# Substitutions in an antibody Fv directed at the Doc toxin

The target is the bacterial death on curing protein, the Doc toxin: MSGLFKIRYLSTAENDLDDIFDYILKDNPSAALSLLEKFDHSISQLALNPEIGVIPRDDRLKKLGYRMLIIDRYLVFYVVKTKTIQFRRVIHGARKYSFLL

Our starting Fv, numbered sequentially along each chain, is: VH: EVQLVQSGAEVKKPGSSVKVSCKASGGSLNNYGVSWVRQAPGQGLEWMGAIIIKPGSANYAQKFQGRVTITADESTSTAYMELSSLRSEDTAVYYCARQRNYFLTIDYWGQGTLVTVSS VL: NFMLTQPHSVSESPGKTVTISCTRSSGKIRRGSLQWYQQRPGSAPTTVIYELLNRLSGVPDRFSGSIDSSSNSASLTISGLKTEDEADYYCQSADRSLDYAVFGGGTKLTVL

Modelled complex:
């Protein structure tokens, strides 16, 4: 089973990505599309190597098995399950995130 | 740049199998995948399945599940597609294509292999 | 599963601009990758645009990709049309959550 992980999104993570994309698209369409490409590229790398994200310092998130990947200014929170990477939230790096998870 | 060279055209009888090869030159497939796409005469492109070369994980379109097998040989940078229980409606050009990532982003195509299924 | 719908054919004169649409039936167009392929008569497809807006190396800058969230569609725009652009054009996508590819039905571009 080869090390290729399936990618799954919770609806909250999908909505976060939609909100981010829609916000940027209004003012700068090429930046929005470029950001989406950066997300897709980094997520592809996770499918091959799910442990490249860092473990958050927050003890509760650590116990819940969260990992965090930084893409541009955004924090991407995910957990690794049996051959599956489950994305939970995508949050702008300037936000306090512990209560949102 | 990478070139994908496929095996030559084949004429097959109904009920038989065909195995098409796809060899990369000018580069390796080892950090990529290979998709297989067919095109019946006068029709559009139809995805059949793909393999991620390392580690050899394959995935198939539901329509072809049970009839198609996609494999690869890392040492020769060659992918293979085998389609069994051939029918006349399997007459098509079969293309291999290199995948840049898990999300089926294709960058380079093979020249195509015509498979004709006739009684 | 979703479908990608393209116009069956479009035509335009040399030097003009044409836009080919690709509309996704369910789920948002941006939730998947999106590619554009060109297939000249009798030839294998070649990649023109990958991942929404990136031109493959060697593709002229008169080819560009875009999306429109309100119509849930992607578009391929070809400016300064040349007779060599006459071909079938296919969009293709795959959801980031799914392990399969979907092709549009193709658009025949005629350059008059």

Every structure and binding outcome here is computed, and none has been measured.

## L:R96T

We begin with L:R96T, where L: marks the binder's light chain, H: its heavy chain, and target residues go unprefixed. In CDR-L3, L:Arg96 hydrogen-bonds to Tyr9 and forms a salt bridge with Asp40.

With L:R96T, the predicted affinity falls. The variant cannot be placed reliably on the target, but threonine is presumably too short to reach both partners, and it has no charge. We keep the starting design as the current lead.

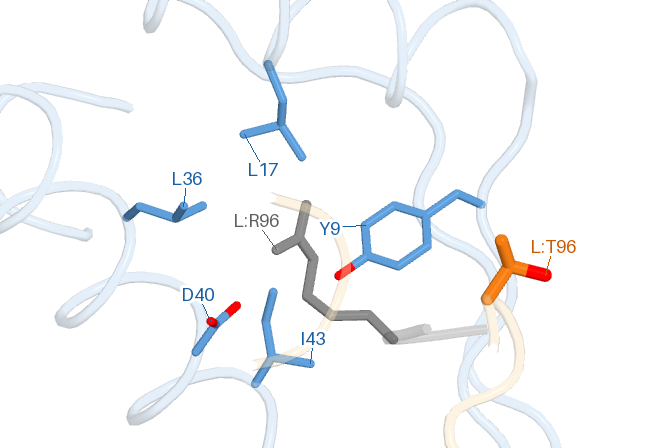
L:R96T is overlaid on the earlier pose near Tyr9 and Asp40, with the old side chain gray, the new one orange and target residues blue. The close-ups each come from a single predicted structure, whose polar contacts are dashed; some don't hold up in repeat predictions, and the text doesn't count them.

## L:L53R/L:S97N

L:Leu53, in CDR-L2, rests against Leu33, while L:Ser97, in CDR-L3, only grazes Ile7, Tyr9 and Glu14.

This variant is predicted to leave the binder far better able to bind. L:Arg53 keeps the Leu33 contact and adds a salt bridge to Glu37, and L:Asn97 lies against Tyr9, hydrogen-bonding to its backbone. A close approach between the acids L:Glu51 and Glu37 also disappears. Arginine seems to suit a leucine beside an acid, offering both a hydrocarbon stem and a positive tip, though we cannot divide the credit. Both substitutions go forward.

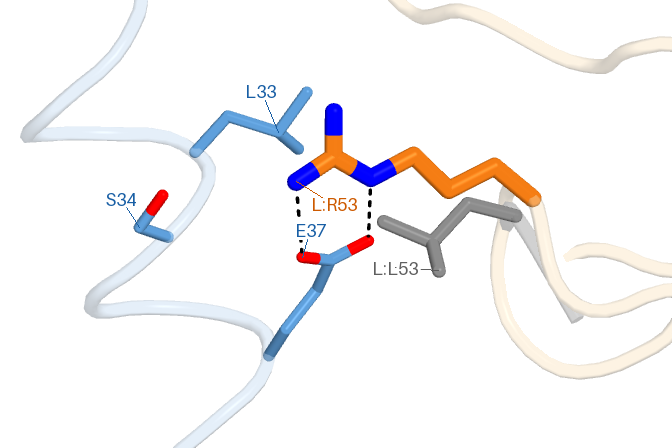
L:L53R appears beside Leu33, Ser34 and Glu37, with the old binder overlaid on the new pose.

## H:N31W/H:P55W/L:N97D

H:Asn31, in CDR-H1, bonds to the Gly3 backbone and touches Leu48. H:Pro55, in CDR-H2, just brushes Leu4, and L:Asn97 holds Tyr9.

Introduced together, these substitutions give a modelled affinity that is severely compromised. No dependable pose emerges. Two tryptophans may crowd the interface, or the aspartate may be repelled by nearby Glu14. The current lead stands.

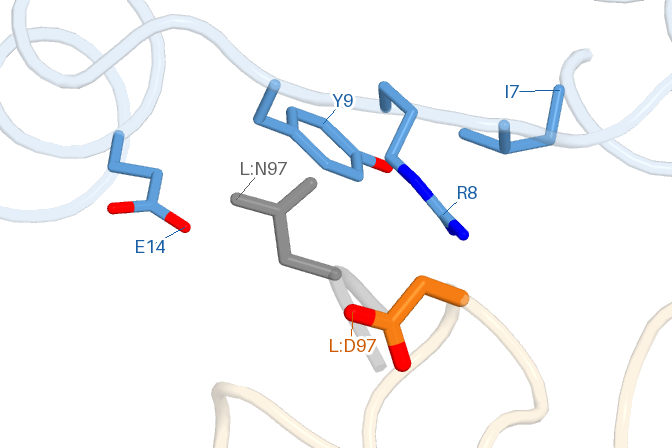
L:N97D is shown with Ile7, Arg8, Tyr9 and Glu14.

## L:R31K/L:D99E

L:Arg31, in CDR-L1, pairs with Glu14 and Asp18, and L:Asp99, in CDR-L3, with Lys6 and Arg8.

With L:R31K/L:D99E, the computed affinity stays about where it was. The lysine retains both salt bridges, while the glutamate leans on Lys6 and pairs with it alone. Preserving the charges appears to be enough here. Neither substitution is kept.

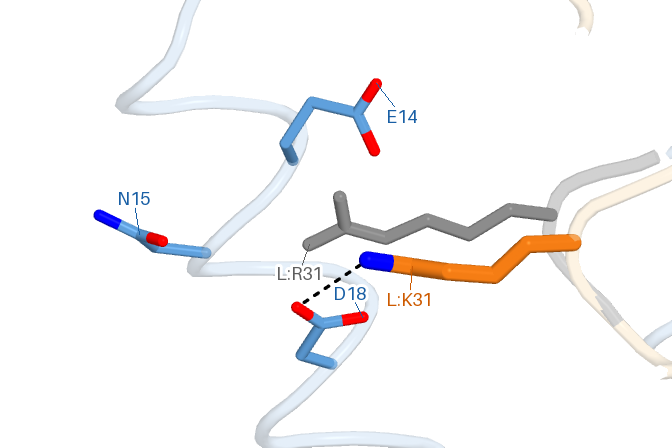
L:R31K is shown with Glu14, Asn15 and Asp18.

## L:D95R/L:R96G

In CDR-L3, L:Asp95 sits near the like charge of Glu14, while L:Arg96 lies against Tyr9 and pairs with Asp40.

The variant is expected to leave the binder far less able to bind, and its pose is uncertain. Moving the arginine one place along apparently fails to replace it, and glycine may loosen the loop. We keep the current lead.

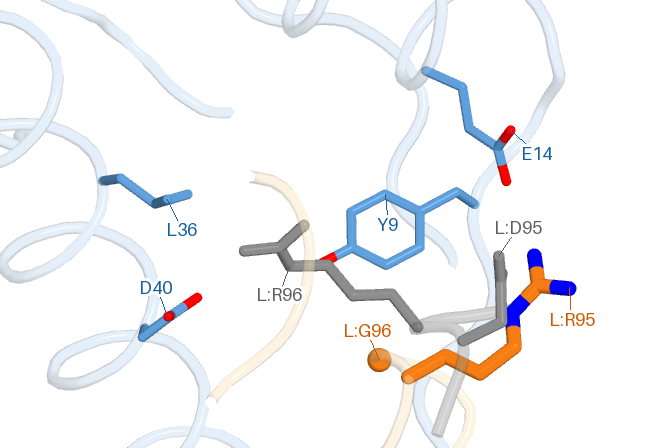
L:D95R/L:R96G is shown with Tyr9, Glu14, Leu36 and Asp40.

## H:Y102L

Now to CDR-H3, where H:Tyr102 contacts Ile7, Ile43 and Ser44.

Introduced into the binder, H:Y102L gives a predicted affinity that is improved. The leucine settles against Leu4 and Ser44. Elsewhere, L:Arg30 trades Asp22 for Glu14, framework residue L:Ile67 reaches Phe21, and H:Lys54 loses its hydrogen bonds to Ser2 and Leu4. A smaller nonpolar side chain may let the Fv seat more comfortably. This variant becomes the current lead.

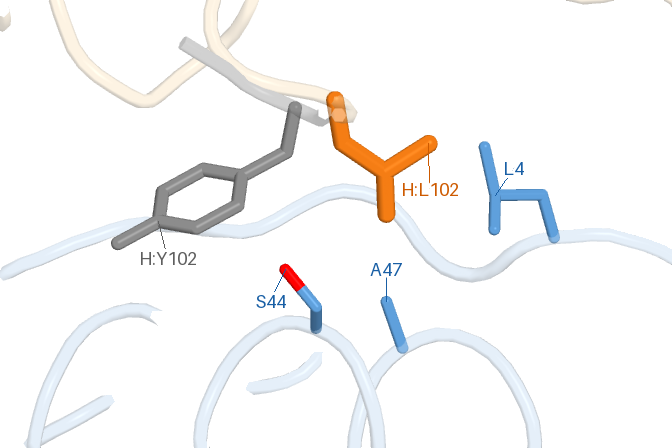
H:Y102L appears beside Leu4, Ser44 and Ala47, with the old binder overlaid on the new pose.

## L:K28R/L:R30W/L:R53E

In CDR-L1, L:Lys28 pairs with Asp22, and L:Arg30 pairs with Glu14 and Asp18 while lying across Leu17, Phe21 and Leu36. L:Arg53 touches Leu33, bonds to Ser30 and Ser34, and pairs with Glu37.

With these three substitutions, the modelled affinity falls sharply. L:Arg28 still reaches Asp22, but L:Trp30 and L:Glu53 keep only nonpolar contacts. The likely cost is the lost salt bridges, compounded by a new negative charge facing an acidic surface. None goes forward.

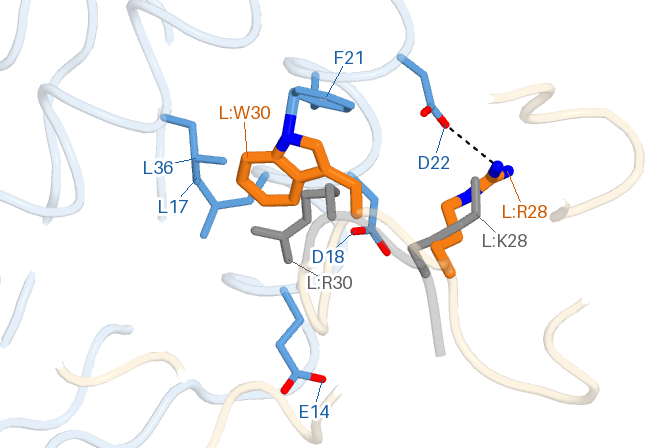
L:K28R/L:R30W is shown with Glu14, Asp18, Phe21 and Asp22.

## L:R53L/L:N54R/L:D99Q

Two CDR-L2 neighbours share Glu37, L:Arg53 through a salt bridge and L:Asn54 through a hydrogen bond. L:Asp99 pairs with Arg8.

This variant is predicted to leave the binder less able to bind. The pose shifts, L:Leu53 touches only Leu33, and L:Gln99 merely skims Ile7. L:Arg54 and H:Arg100 now pair with Glu37, which perhaps makes up for part of what is lost. The current lead is unchanged.

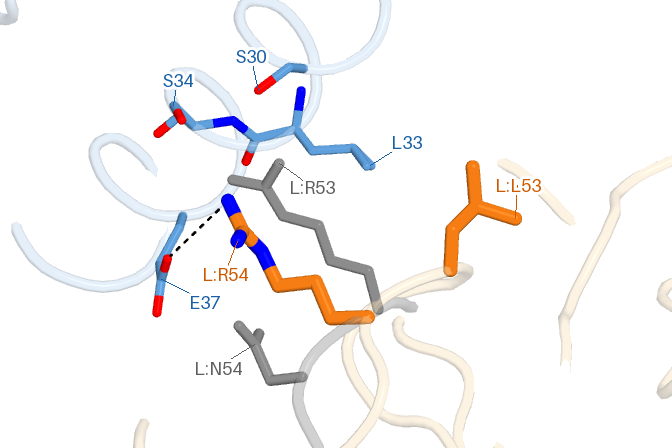
L:R53L/L:N54R is shown with Ser30, Leu33, Ser34 and Glu37.

## H:Q99E/L:R53L/L:D99Q

H:Gln99, in CDR-H3, has no lasting contact with the target, whereas L:Arg53 and L:Asp99 pair with Glu37 and Arg8 respectively.

Introduced together, these substitutions give a computed affinity that is badly compromised. We have no trustworthy pose to inspect, but two salt-bridging residues are gone, and this time no arginine is added next door. The extra acid may hurt as well. We set the variant aside.

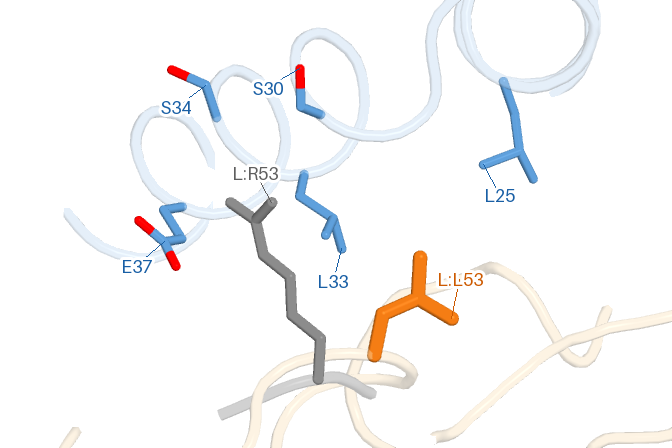
L:R53L is shown with Leu25, Ser30, Leu33, Ser34 and Glu37.

## H:L102V/L:R53L

H:Leu102 sits against Leu4 and Ser44, and L:Arg53 spans Ser30, Leu33, Ser34 and Glu37.

With H:L102V/L:R53L, the predicted affinity drops steeply. H:Val102 keeps both contacts and adds Ala47, while L:Leu53 is left with Leu33 alone. The missing polar contacts of the arginine look the likelier cause, although the pair does not isolate them. The current lead stays.

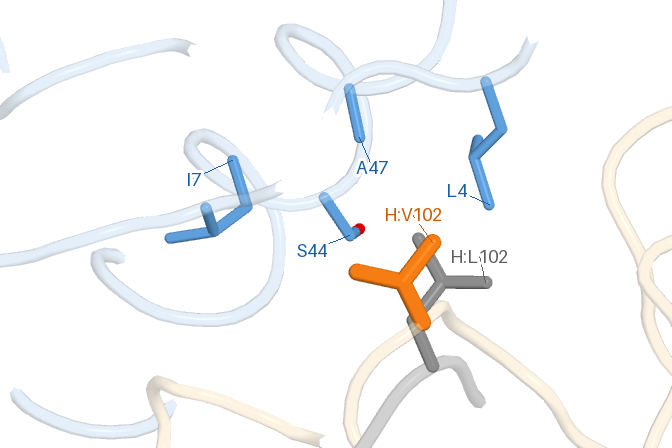
H:L102V is shown with Leu4, Ile7, Ser44 and Ala47.

## H:P55A/H:L102A/L:R53L

In the current lead, H:Pro55 rests on Gly3 and Leu4, H:Leu102 on Leu4 and Ser44, and L:Arg53 holds Glu37 and its neighbours.

The variant is expected to leave the binder much less able to bind. Neither alanine keeps a stable contact, L:Leu53 again meets only Leu33, and L:Glu51 comes close to Glu37. Lost packing and charge repulsion probably add together. Nothing is carried forward.

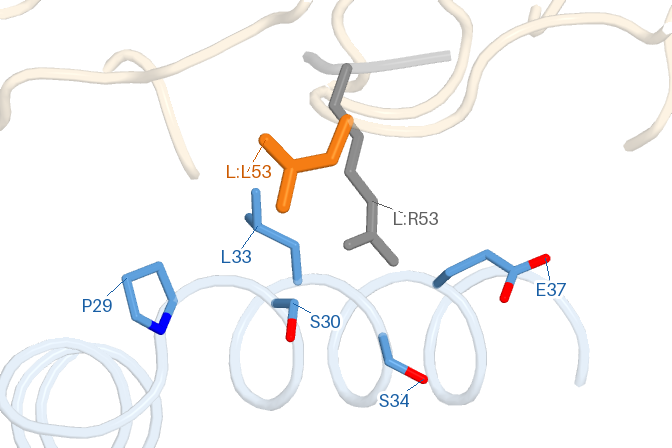
L:R53L is shown with Pro29, Ser30, Leu33, Ser34 and Glu37.

## H:P55W/L:N97W

Here tryptophans replace H:Pro55, which touches Gly3 and Leu4, and L:Asn97, which now lies against Arg8.

Introduced into the binder, the pair gives a modelled affinity that is heavily compromised. Both rings find partners, H:Trp55 at Leu4 and Leu48, and L:Trp97 at Tyr9, Glu14 and Leu17. However, L:Arg30 gives up Glu14, Leu17 and Leu36 and turns toward Asp22. The added bulk may be displacing a more useful side chain. We keep the current lead.

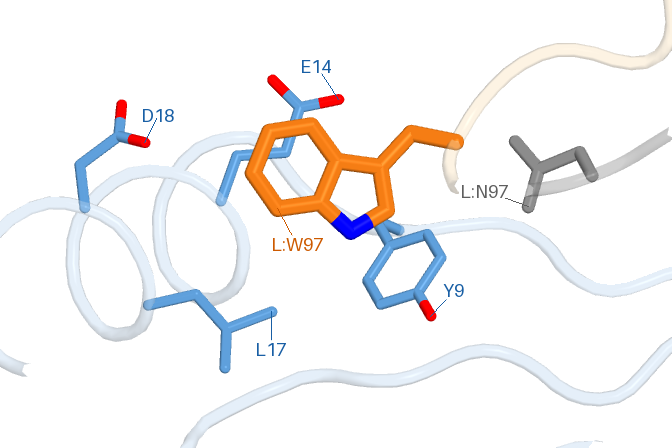
L:N97W appears beside Tyr9, Glu14 and Leu17, with the old binder overlaid on the new pose.

## H:I52P/H:L102V/L:R31N

H:Ile52, in CDR-H2, touches Leu4, and H:Leu102 touches Leu4 and Ser44. L:Arg31 rests on Glu14 and pairs with Asp18.

With these substitutions, the computed affinity rises. H:Val102 sits on Ser44 and Ala47, while H:Pro52 and L:Asn31 make no persistent contact. The pose shifts, bringing L:Arg30 to Asp22, L:Leu52 to Leu36 and L:Ile67 to Leu33, although L:Arg30 lets go of Glu14 and Leu17. The contacts do not readily explain the gain, which may reflect better overall seating. All three substitutions enter the current lead.

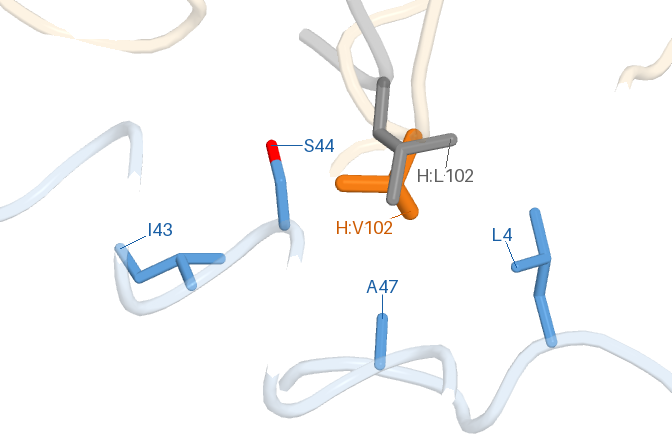
H:L102V is shown with Leu4, Ile43, Ser44 and Ala47.

## H:F103Y/L:D99Y

H:Phe103, in CDR-H3, lies against Asp40 and Ile43, and L:Asp99 pairs with Arg8.

This variant is predicted to leave the binder about as able to bind as before. H:Tyr103 hydrogen-bonds to Asp40, and L:Tyr99 exchanges the salt bridge for contact with Leu4 and Lys6. CDR-H2 gains backbone hydrogen bonds, but H:Val102 leaves Ser44 and Ala47. Gains and losses plausibly cancel, and the current lead stands.

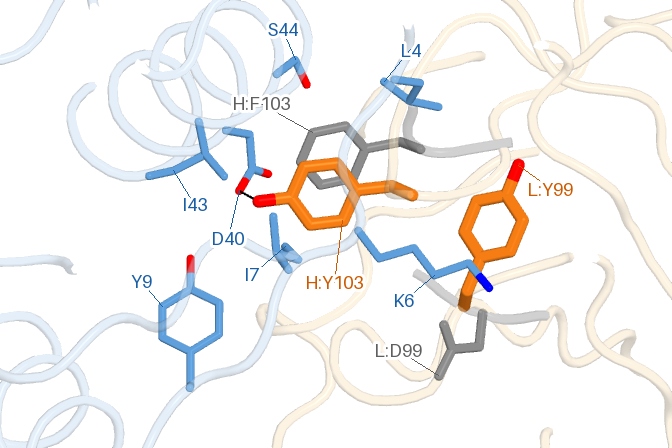
H:F103Y/L:D99Y is shown with Leu4, Lys6, Asp40 and Ile43.

## H:F103K

Next, lysine replaces the ring of H:Phe103, which covers Asp40 and Ile43.

Introduced alone, H:F103K gives a predicted affinity that is severely compromised. The lysine does form a salt bridge with Asp40, but it loses Ile43, and L:Ile67 comes off Leu33. That charge pair probably cannot repay the loss of nonpolar packing and the cost of stripping water from the lysine. We keep phenylalanine.

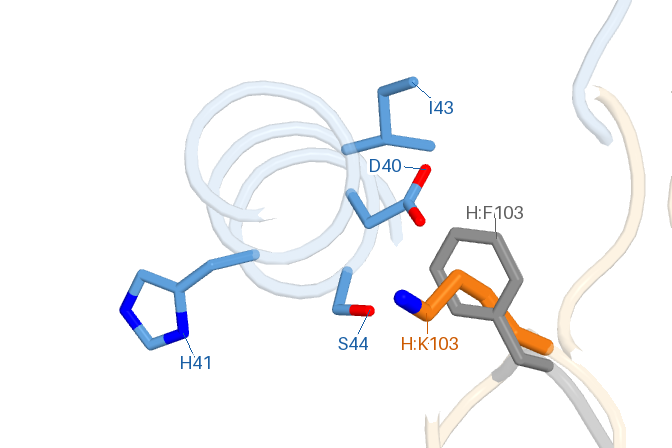
H:F103K is shown with Asp40, His41, Ile43 and Ser44.

## H:V102S/L:L52F

H:Val102 nestles against Ser44 and Ala47, and L:Leu52, in CDR-L2, against Leu36.

With H:V102S/L:L52F, the modelled affinity falls a long way. The serine scarcely reaches either partner, while the phenylalanine touches Leu33 and Leu36. L:Arg30 loses Leu36, and the CDR-L3 contacts rearrange. Serine may be too small and polar, or the ring may crowd its neighbours. Neither is kept.

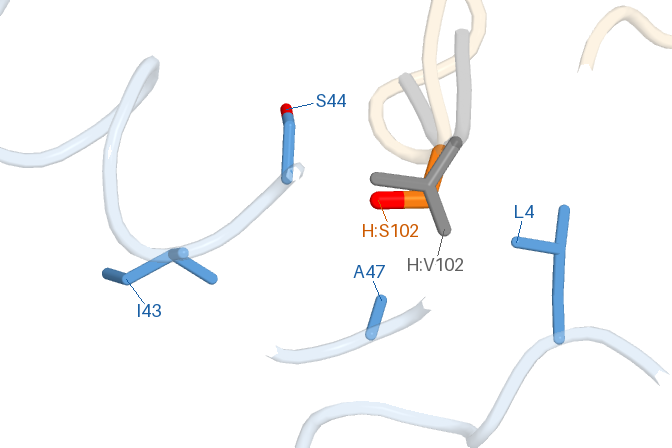
H:V102S is shown with Leu4, Ile43, Ser44 and Ala47.

## H:I52P/H:Y102V/L:R31N/L:L53R/L:S97N

The best design overall carries these five substitutions and is predicted to bind far better than the start.

Its sequence is: VH: EVQLVQSGAEVKKPGSSVKVSCKASGGSLNNYGVSWVRQAPGQGLEWMGAIPIKPGSANYAQKFQGRVTITADESTSTAYMELSSLRSEDTAVYYCARQRNVFLTIDYWGQGTLVTVSS VL: NFMLTQPHSVSESPGKTVTISCTRSSGKIRNGSLQWYQQRPGSAPTTVIYELRNRLSGVPDRFSGSIDSSSNSASLTISGLKTEDEADYYCQSADRNLDYAVFGGGTKLTVL

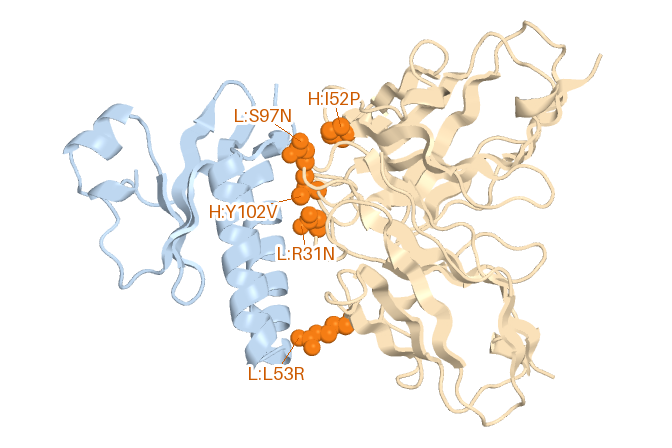
The whole complex shows the target in pale blue, the binder in pale orange and the side chains that differ from the start as orange spheres.

So what does this target want? The predictions favor light-chain arginines that lie along its helices and pair with their acids. In the final, confidently modelled interface, L:Arg30 covers Phe21 and Leu36 and reaches Asp18 and Asp22, while L:Arg53 covers Leu33 and reaches Glu37. L:Arg96 rests on Tyr9 and now pairs with Glu14 and Asp18. Every variant that removes one of these is predicted to bind less well, though only L:Arg96 is tested alone. The charges at L:31 and L:99 appear more negotiable.

On the heavy chain, the predictions favor a medium-sized aliphatic residue, leucine or valine, at H:102 against Ser44, and an aromatic ring at H:103 against Asp40. L:Leu52 and L:Ile67 add nonpolar contact at Leu36 and Leu33.

They argue against lysine at H:103, even with an acid waiting beside it. With less certainty, since these come only in combinations, they also disfavor leucine or glutamate at L:53, alanine or serine at H:102, and tryptophan at H:55 or L:97.